Q: The target is a lipocalin-like domain-containing protein from Ignavibacteria.

Target sequence: MNCFNSYFFLFLIFIAGNITAQSESSFNANFDLSRVEGVWIIDLRPTPDSEPYLKEFVIENIEGNSFSGIFYDTDFENGSFNLSWDKLYFAFTTKDASNTYFHSGYVEEEIMYGISFSPERSFTAPWRGKKND

Starting minibinder sequence: EEDDEGKTLEEQVEAFIKRNAKDPKTRELVLKLAEKILKYAKENPEEVKAMSPKQASKLAGKMINDMQKENPDADGVVFQYLKMVFDFILAKQ

All structures and outcomes here are predicted rather than measured, and real binding may differ.

In the binder, Lys83 makes a backbone hydrogen bond to target Tyr53, while Asp87 packs and hydrogen-bonds with Tyr53 and forms a salt bridge with target Lys55. What does K83Q+D87P do to the predicted interaction?

A: It loosens it greatly, leaving no reliable pose, so the starting design remains the parent sequence. Proline removes the charge facing Lys55 and probably distorts the binder's fifth helix.

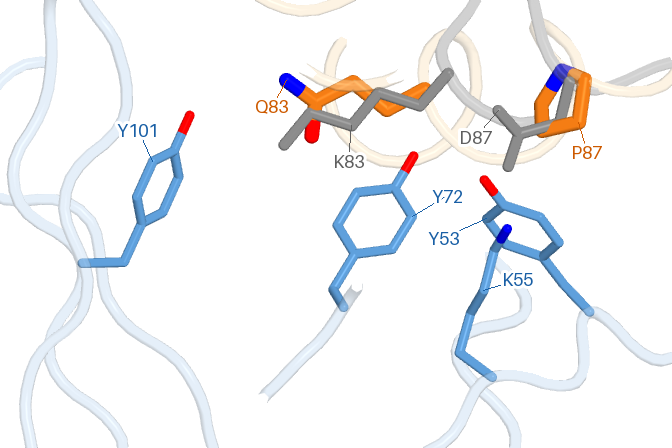
K83Q+D87P is overlaid on the parent pose, with old side chains gray, new ones orange, and target Tyr53, Lys55 and Tyr72 blue. These views use one predicted model apiece and draw its polar contacts as dashes; some don't hold up in repeat predictions, and the text doesn't count them.

Q: Binder Asn65 hydrogen-bonds to target Ser98, and binder Gln80 rests on target Pro46 and Phe123. How does N65L+Q80F affect the computed favourability of binding?

A: It goes down. Phe80 additionally reaches target Ala125, but Leu65 only leans on Ser98. The lost hydrogen bond or the bulkier ring could be responsible.

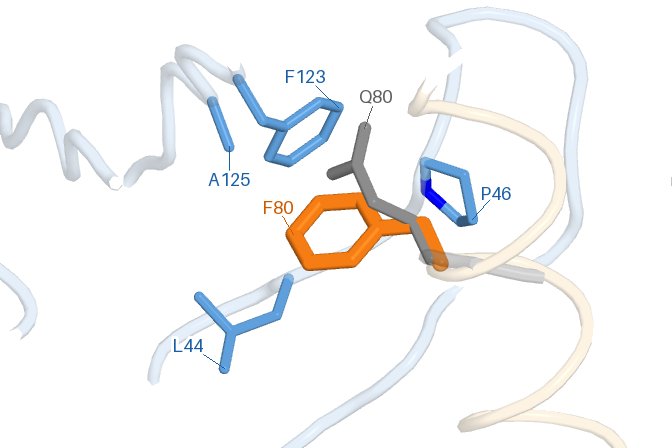
Q80F is shown with target Pro46, Phe123 and Ala125.

Q: Binder Lys22 grazes target Asp49, and binder Asp87 pairs with target Lys55. Is K22I+D87R predicted to make the binder stick better?

A: No, predicted binding is far worse, with no dependable placement. Arginine puts a positive charge where the acid met Lys55, plausibly turning attraction into repulsion.

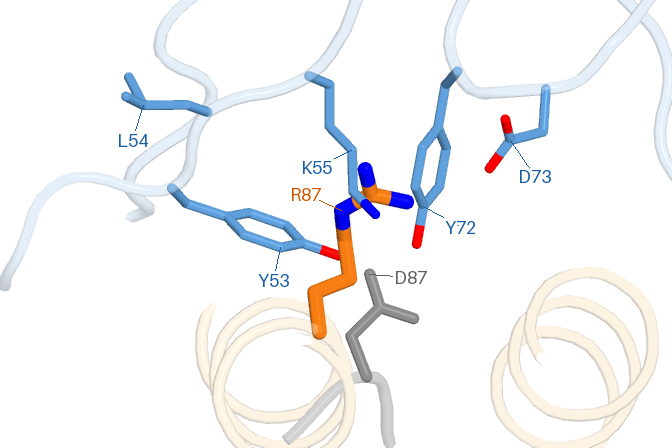
D87R is overlaid on the parent pose near target Tyr53, Lys55 and Asp73.

Q: Binder Arg19 forms a salt bridge with target Glu51; binder Tyr81 lies against target Pro46 and hydrogen-bonds to target Thr47. What does R19Y+Y81K do to expected affinity?

A: It reduces it sharply, and the pose becomes uncertain. Losing the salt bridge, the ring against proline, or both could explain this.

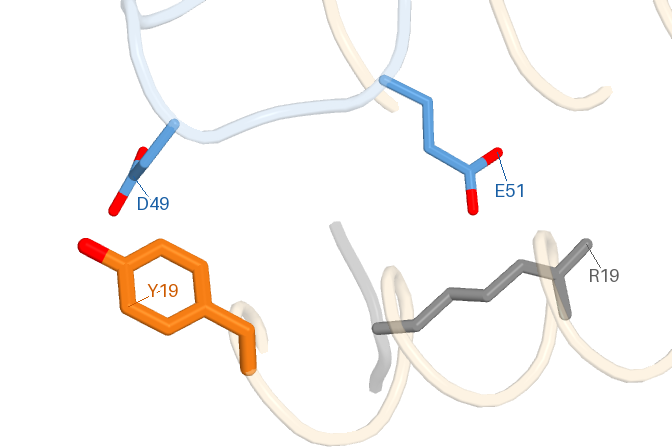
R19Y is overlaid on the parent pose beside target Asp49 and Glu51.

Q: Y81N+K83I replaces that same tyrosine and the lysine whose backbone bonds to target Tyr53. Does it hurt modelled binding?

A: Yes, badly. Ile83 meets target Tyr72, and binder Asn20 and Asn65 gain hydrogen bonds, but Asn81 hardly reaches target Pro46. Asparagine seems too short to stand in for tyrosine.

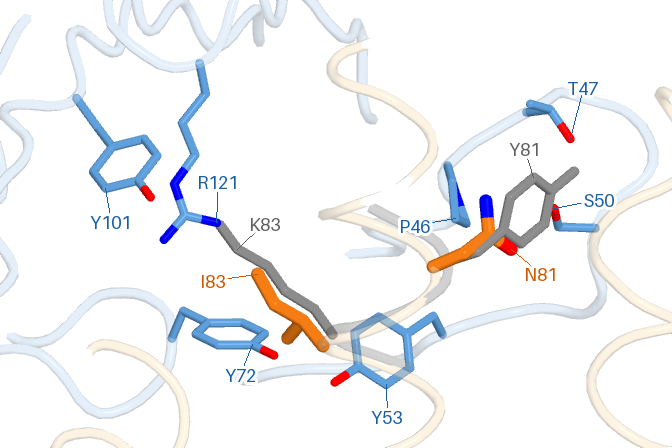
Y81N+K83I is shown with target Pro46, Thr47, Tyr53 and Tyr72.

Q: Binder Asp4, in a loop, has no lasting target contact, while Met84, in the fifth helix, touches target Pro46 and Tyr53. What does D4L+M84W do to the predicted interaction?

A: It tightens it, and this mutant becomes the parent sequence. Trp84 keeps both contacts and extends over target Ser50, Glu51 and Pro52, while binder Tyr81 gains packing against target Thr47. Leu4 makes no steady contact, so the broad ring covering this target loop is the likelier cause, though the substitutions are not separated.

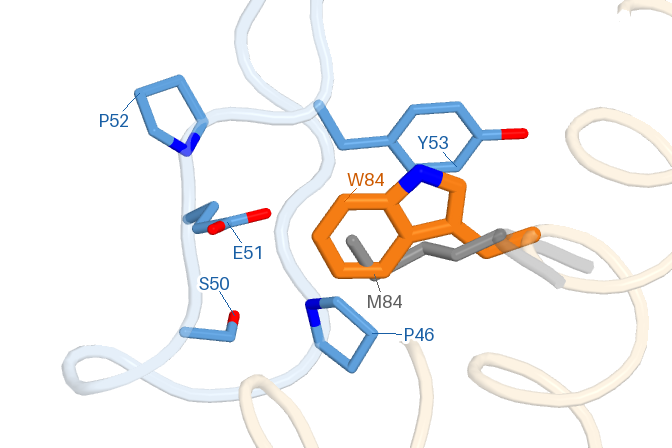
M84W is shown with target Pro46 and Ser50 through Tyr53.

Q: Binder Ser57 skims target Tyr72, Asp73 and Thr74, and binder Trp84 covers the loop just described. How does S57N+W84N affect the computed favourability of binding?

A: It falls steeply, and no trustworthy pose emerges. A small polar residue at 84 presumably cannot replace the tryptophan's surface.

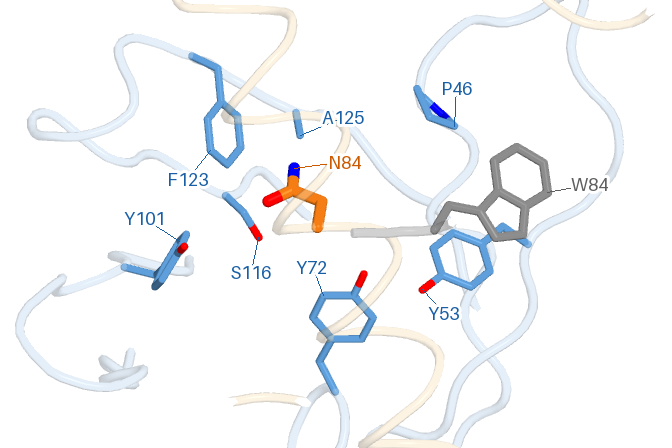
W84N is overlaid on the parent pose with target Pro46, Tyr53, Tyr72 and Phe123.

Q: Binder Asn20 touches target Ser50 and hydrogen-bonds to the backbone and side chain of target Glu51; binder Lys83 now rests on target Tyr72. Is N20S+K83R expected to improve binding?

A: No, expected binding is much worse. Arg83 adds a salt bridge to target Asp73, but Ser20 merely brushes Ser50. The lost bonds to Glu51 probably outweigh the new charge pair.

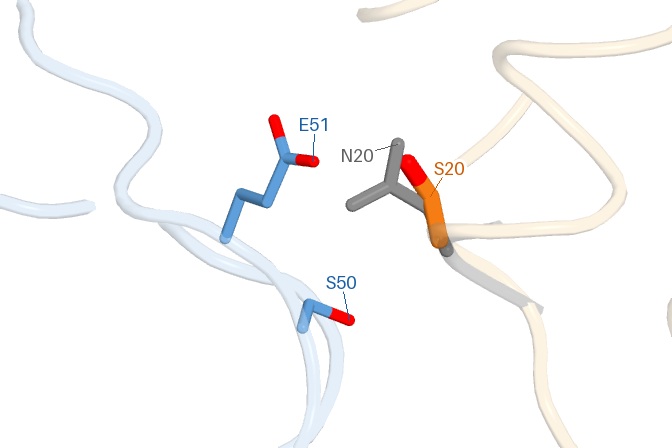
N20S is shown with target Ser50 and Glu51.

Q: Binder Ile64 just reaches target Arg121, and binder Trp84 spans the target's Pro46 loop. What does I64L+W84M do to predicted affinity?

A: It reduces it. Leu64 settles against Arg121, but Met84 contacts only target Pro46 and Tyr53, which suggests that wider coverage of the loop matters.

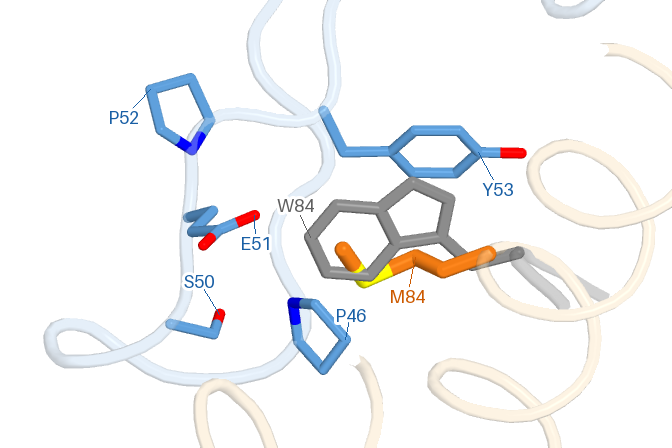
W84M is shown with target Pro46 and Ser50 through Tyr53.

Q: Binder Gln68 packs and hydrogen-bonds with target Arg121. Does Q68K+W84L, which also replaces the loop-covering tryptophan, hurt modelled binding?

A: Yes, severely, despite new hydrogen bonds elsewhere. Leu84 reaches only target Pro46 and Tyr53, and Lys68 stays against Arg121 without the hydrogen bond. Neighbouring positive charges may compound the lost packing.

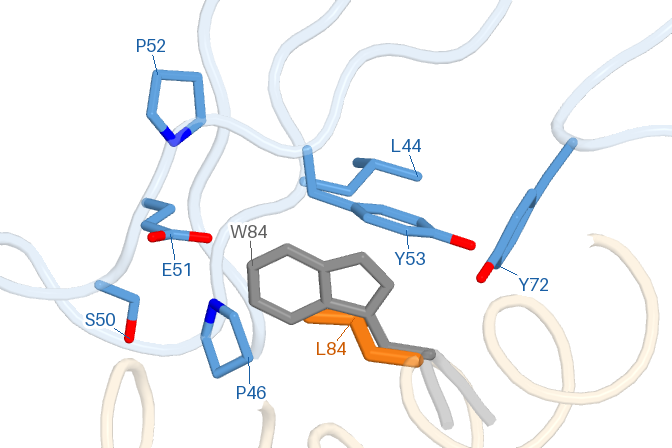
W84L is shown with target Pro46, Ser50 through Tyr53, and Tyr72.

Q: Binder Pro53, in the fourth helix, sits against target Asp73. What does P53I+W84M, again changing the tryptophan on the loop, do to the predicted interaction?

A: It loosens it. Ile53 scarcely meets Asp73, Met84 gives up target Ser50 through Pro52, and binder Asn20 loses a hydrogen bond to target Glu51. Reduced loop coverage is again a likely contributor.

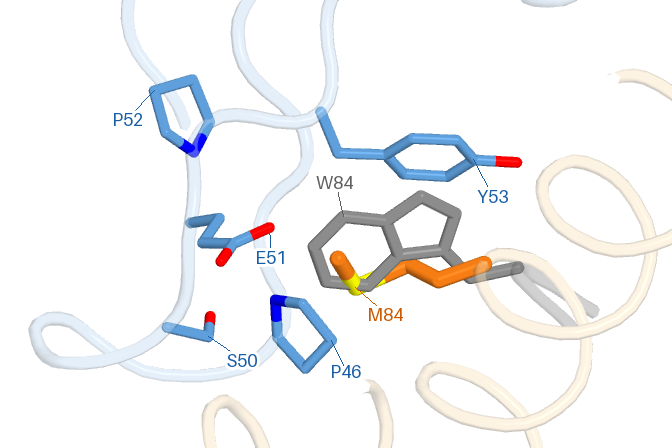
W84M is shown beside target Pro46, Ser50, Glu51, Pro52 and Tyr53.

Q: Binder Gln68 bonds to target Arg121, and binder Gly76 lightly contacts target Arg121 and Phe123. How does Q68L+G76D affect the computed favourability of binding?

A: It is essentially unaffected, and the parent sequence stays. Leu68 loses the hydrogen bond, but Asp76 lies against Phe123 and binder Asn65 gains a bond to target Asp96. The gains and losses may cancel.

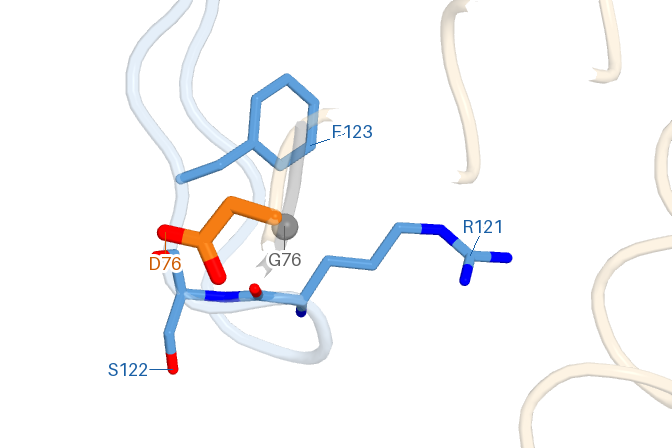
G76D is shown with target Arg121, Ser122 and Phe123.

Q: Binder Ser57 skims target Tyr72 through Thr74, and binder Tyr81 hydrogen-bonds to target Thr47. Is S57K+Y81F predicted to make the binder stick better?

A: No, predicted binding is far worse, without a reliable pose. Phenylalanine lacks tyrosine's hydrogen-bonding hydroxyl, and the long lysine may also fit poorly.

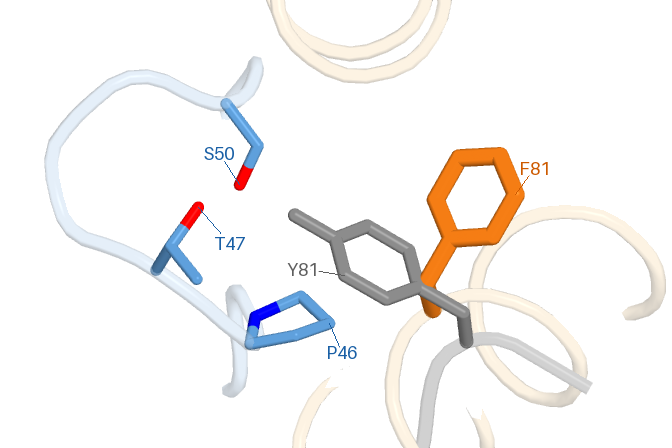
Y81F is overlaid on the parent pose near target Pro46, Thr47 and Ser50.

Q: In the binder's fourth helix, Ile64 grazes target Arg121 and Asp66 has no steady target contact. What does I64V+D66E do to expected affinity?

A: It raises it, and both substitutions join the parent sequence. Contacts at both positions are unchanged, and binder Lys83 comes near the like charge of Arg121, so the contacts do not explain the gain.

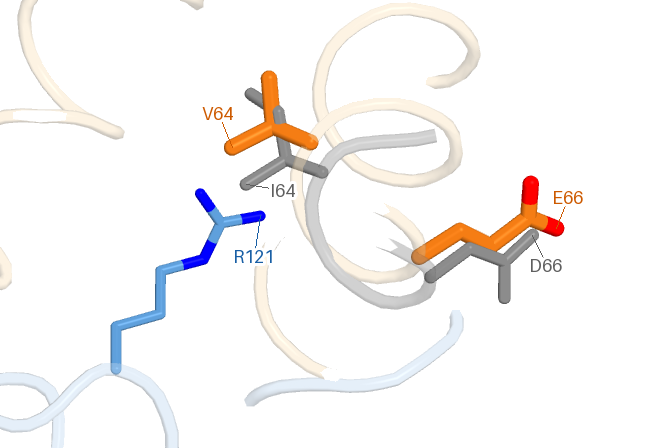
I64V+D66E is shown with target Arg121.

Q: Binder Gly61 makes a backbone hydrogen bond to target Arg121, and binder Tyr81 bonds to target Thr47. Does G61N+Y81F hurt modelled binding?

A: Yes, greatly, and the binder has no convincing placement. Either substitution could cost a hydrogen bond, and this mutant cannot distinguish them.

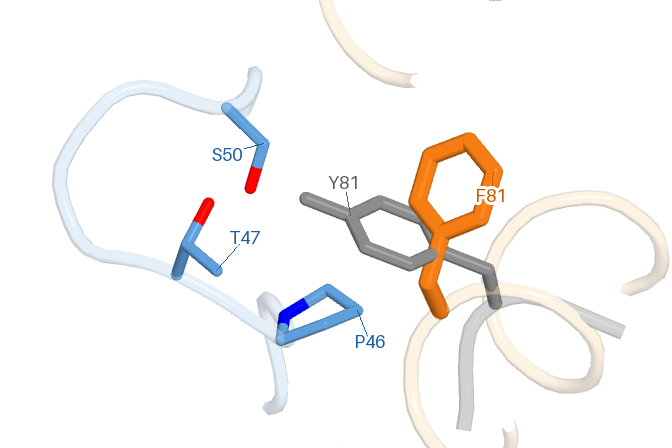
Y81F is superimposed on the parent pose with target Pro46, Thr47 and Ser50.

Q: Binder Met67 has no lasting target contact, whereas binder Tyr81 engages target Pro46 and Thr47. What does M67L+Y81F do to the predicted interaction?

A: It loosens it drastically, leaving the pose unresolved. The missing hydroxyl is the recurring suspect, although Leu67 might disturb the binder's own packing.

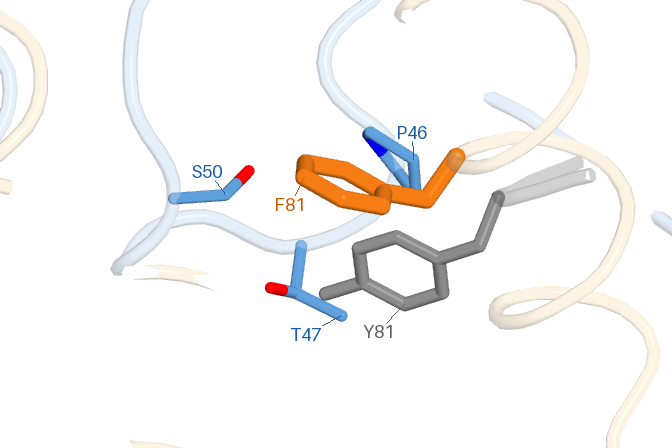
Y81F is laid onto the parent pose beside target Pro46, Thr47 and Ser50.

Q: Binder Gly61 bonds through its backbone to target Arg121, and binder Gln80 lies on target Pro46 and Phe123. How does G61N+Q80A affect the computed favourability of binding?

A: It goes up, making this mutant the parent sequence. Asn61 trades the Arg121 bond for packing against target Asp96, and Ala80 keeps both contacts. Binder Val77 now reaches Phe123 and binder Gln68 bonds to the backbone of target Glu120, though binder Ser57 loses a bond to target Tyr72. Alanine may let the helix sit closer, and binder Lys83 is no longer near Arg121. Since Asn61 is tolerated here, Y81F looks the likelier problem in G61N+Y81F.

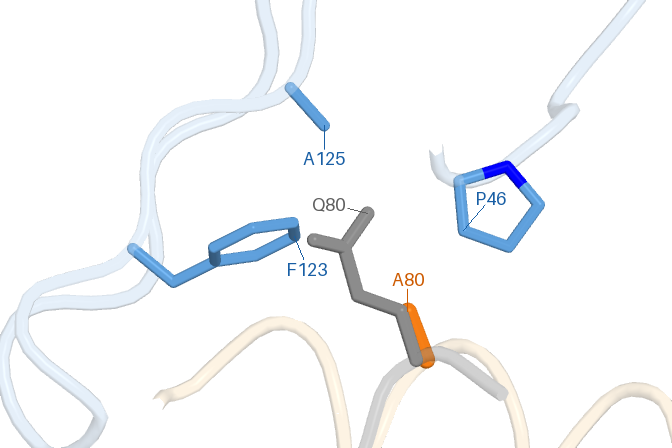
Q80A is shown with target Pro46, Phe123 and Ala125.

Q: Binder Arg19 pairs with target Glu51, and binder Tyr81 now hydrogen-bonds to target Thr47 and Ser50. Is R19Q+Y81F expected to improve binding?

A: No, expected binding is much weaker, with no dependable pose. Removing both the charge and the hydroxyl probably undoes polar links to the same target loop.

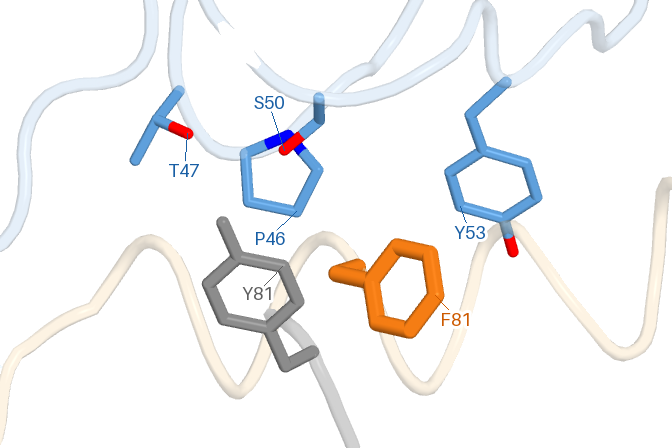
Y81F is overlaid on the parent pose with target Pro46, Thr47, Ser50 and Tyr53.

Q: Binder Lys54 forms a salt bridge with target Asp75, and binder Lys83 rests on target Tyr72. What does K54R+K83W do to predicted affinity?

A: It reduces it. Arg54 keeps the salt bridge and Trp83 still meets Tyr72, so the contacts offer no clear reason.

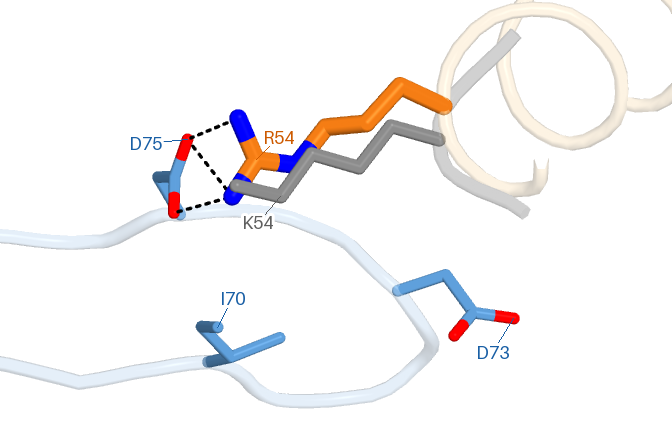
K54R is shown with target Ile70, Asp73 and Asp75.

Q: Which design comes out best overall?

A: The one carrying D4L+G61N+I64V+D66E+Q80A+M84W, which has a confidently modelled interface and is predicted to bind far better than the start.

Its sequence: EEDLEGKTLEEQVEAFIKRNAKDPKTRELVLKLAEKILKYAKENPEEVKAMSPKQASKLANKMVNEMQKENPDADGVVFAYLKWVFDFILAKQ

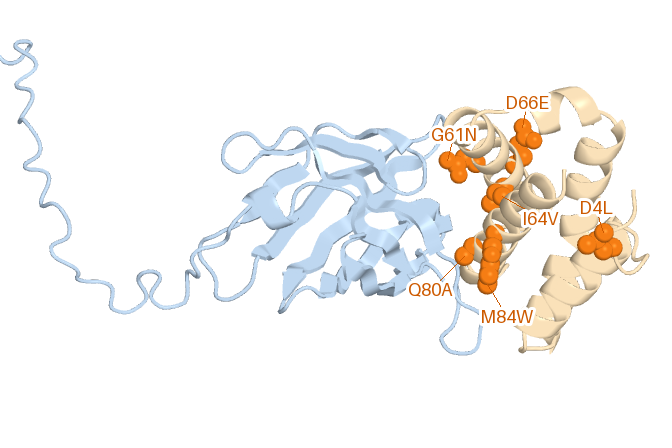
The whole final complex is shown with the target pale blue, the binder pale orange, and side chains that differ from the start as orange spheres.

Q: What does this target want from a binder?

A: The predictions favour broad coverage of the target loop from Pro46 to Tyr53. On the binder, that means tryptophan at 84 for packing, tyrosine at 81 for both ring and hydroxyl, and Asn20 and Arg19 to hold target Glu51. They also favour an acid at binder position 87, facing target Tyr53 and Lys55.

Around this core, the favoured design places small nonpolar Val77 and Ala80 against target Pro46 and Phe123. Its neutral polar Asn61, Asn65 and Gln68 face the target's Asp96 and Arg121 region, and its Lys54 pairs with target Asp75.

The predictions disfavour smaller residues at binder position 84, replacing Tyr81 even with phenylalanine, shortening Asn20, and proline or a positive charge at 87. Because the substitutions come in pairs, each single-position preference remains an inference.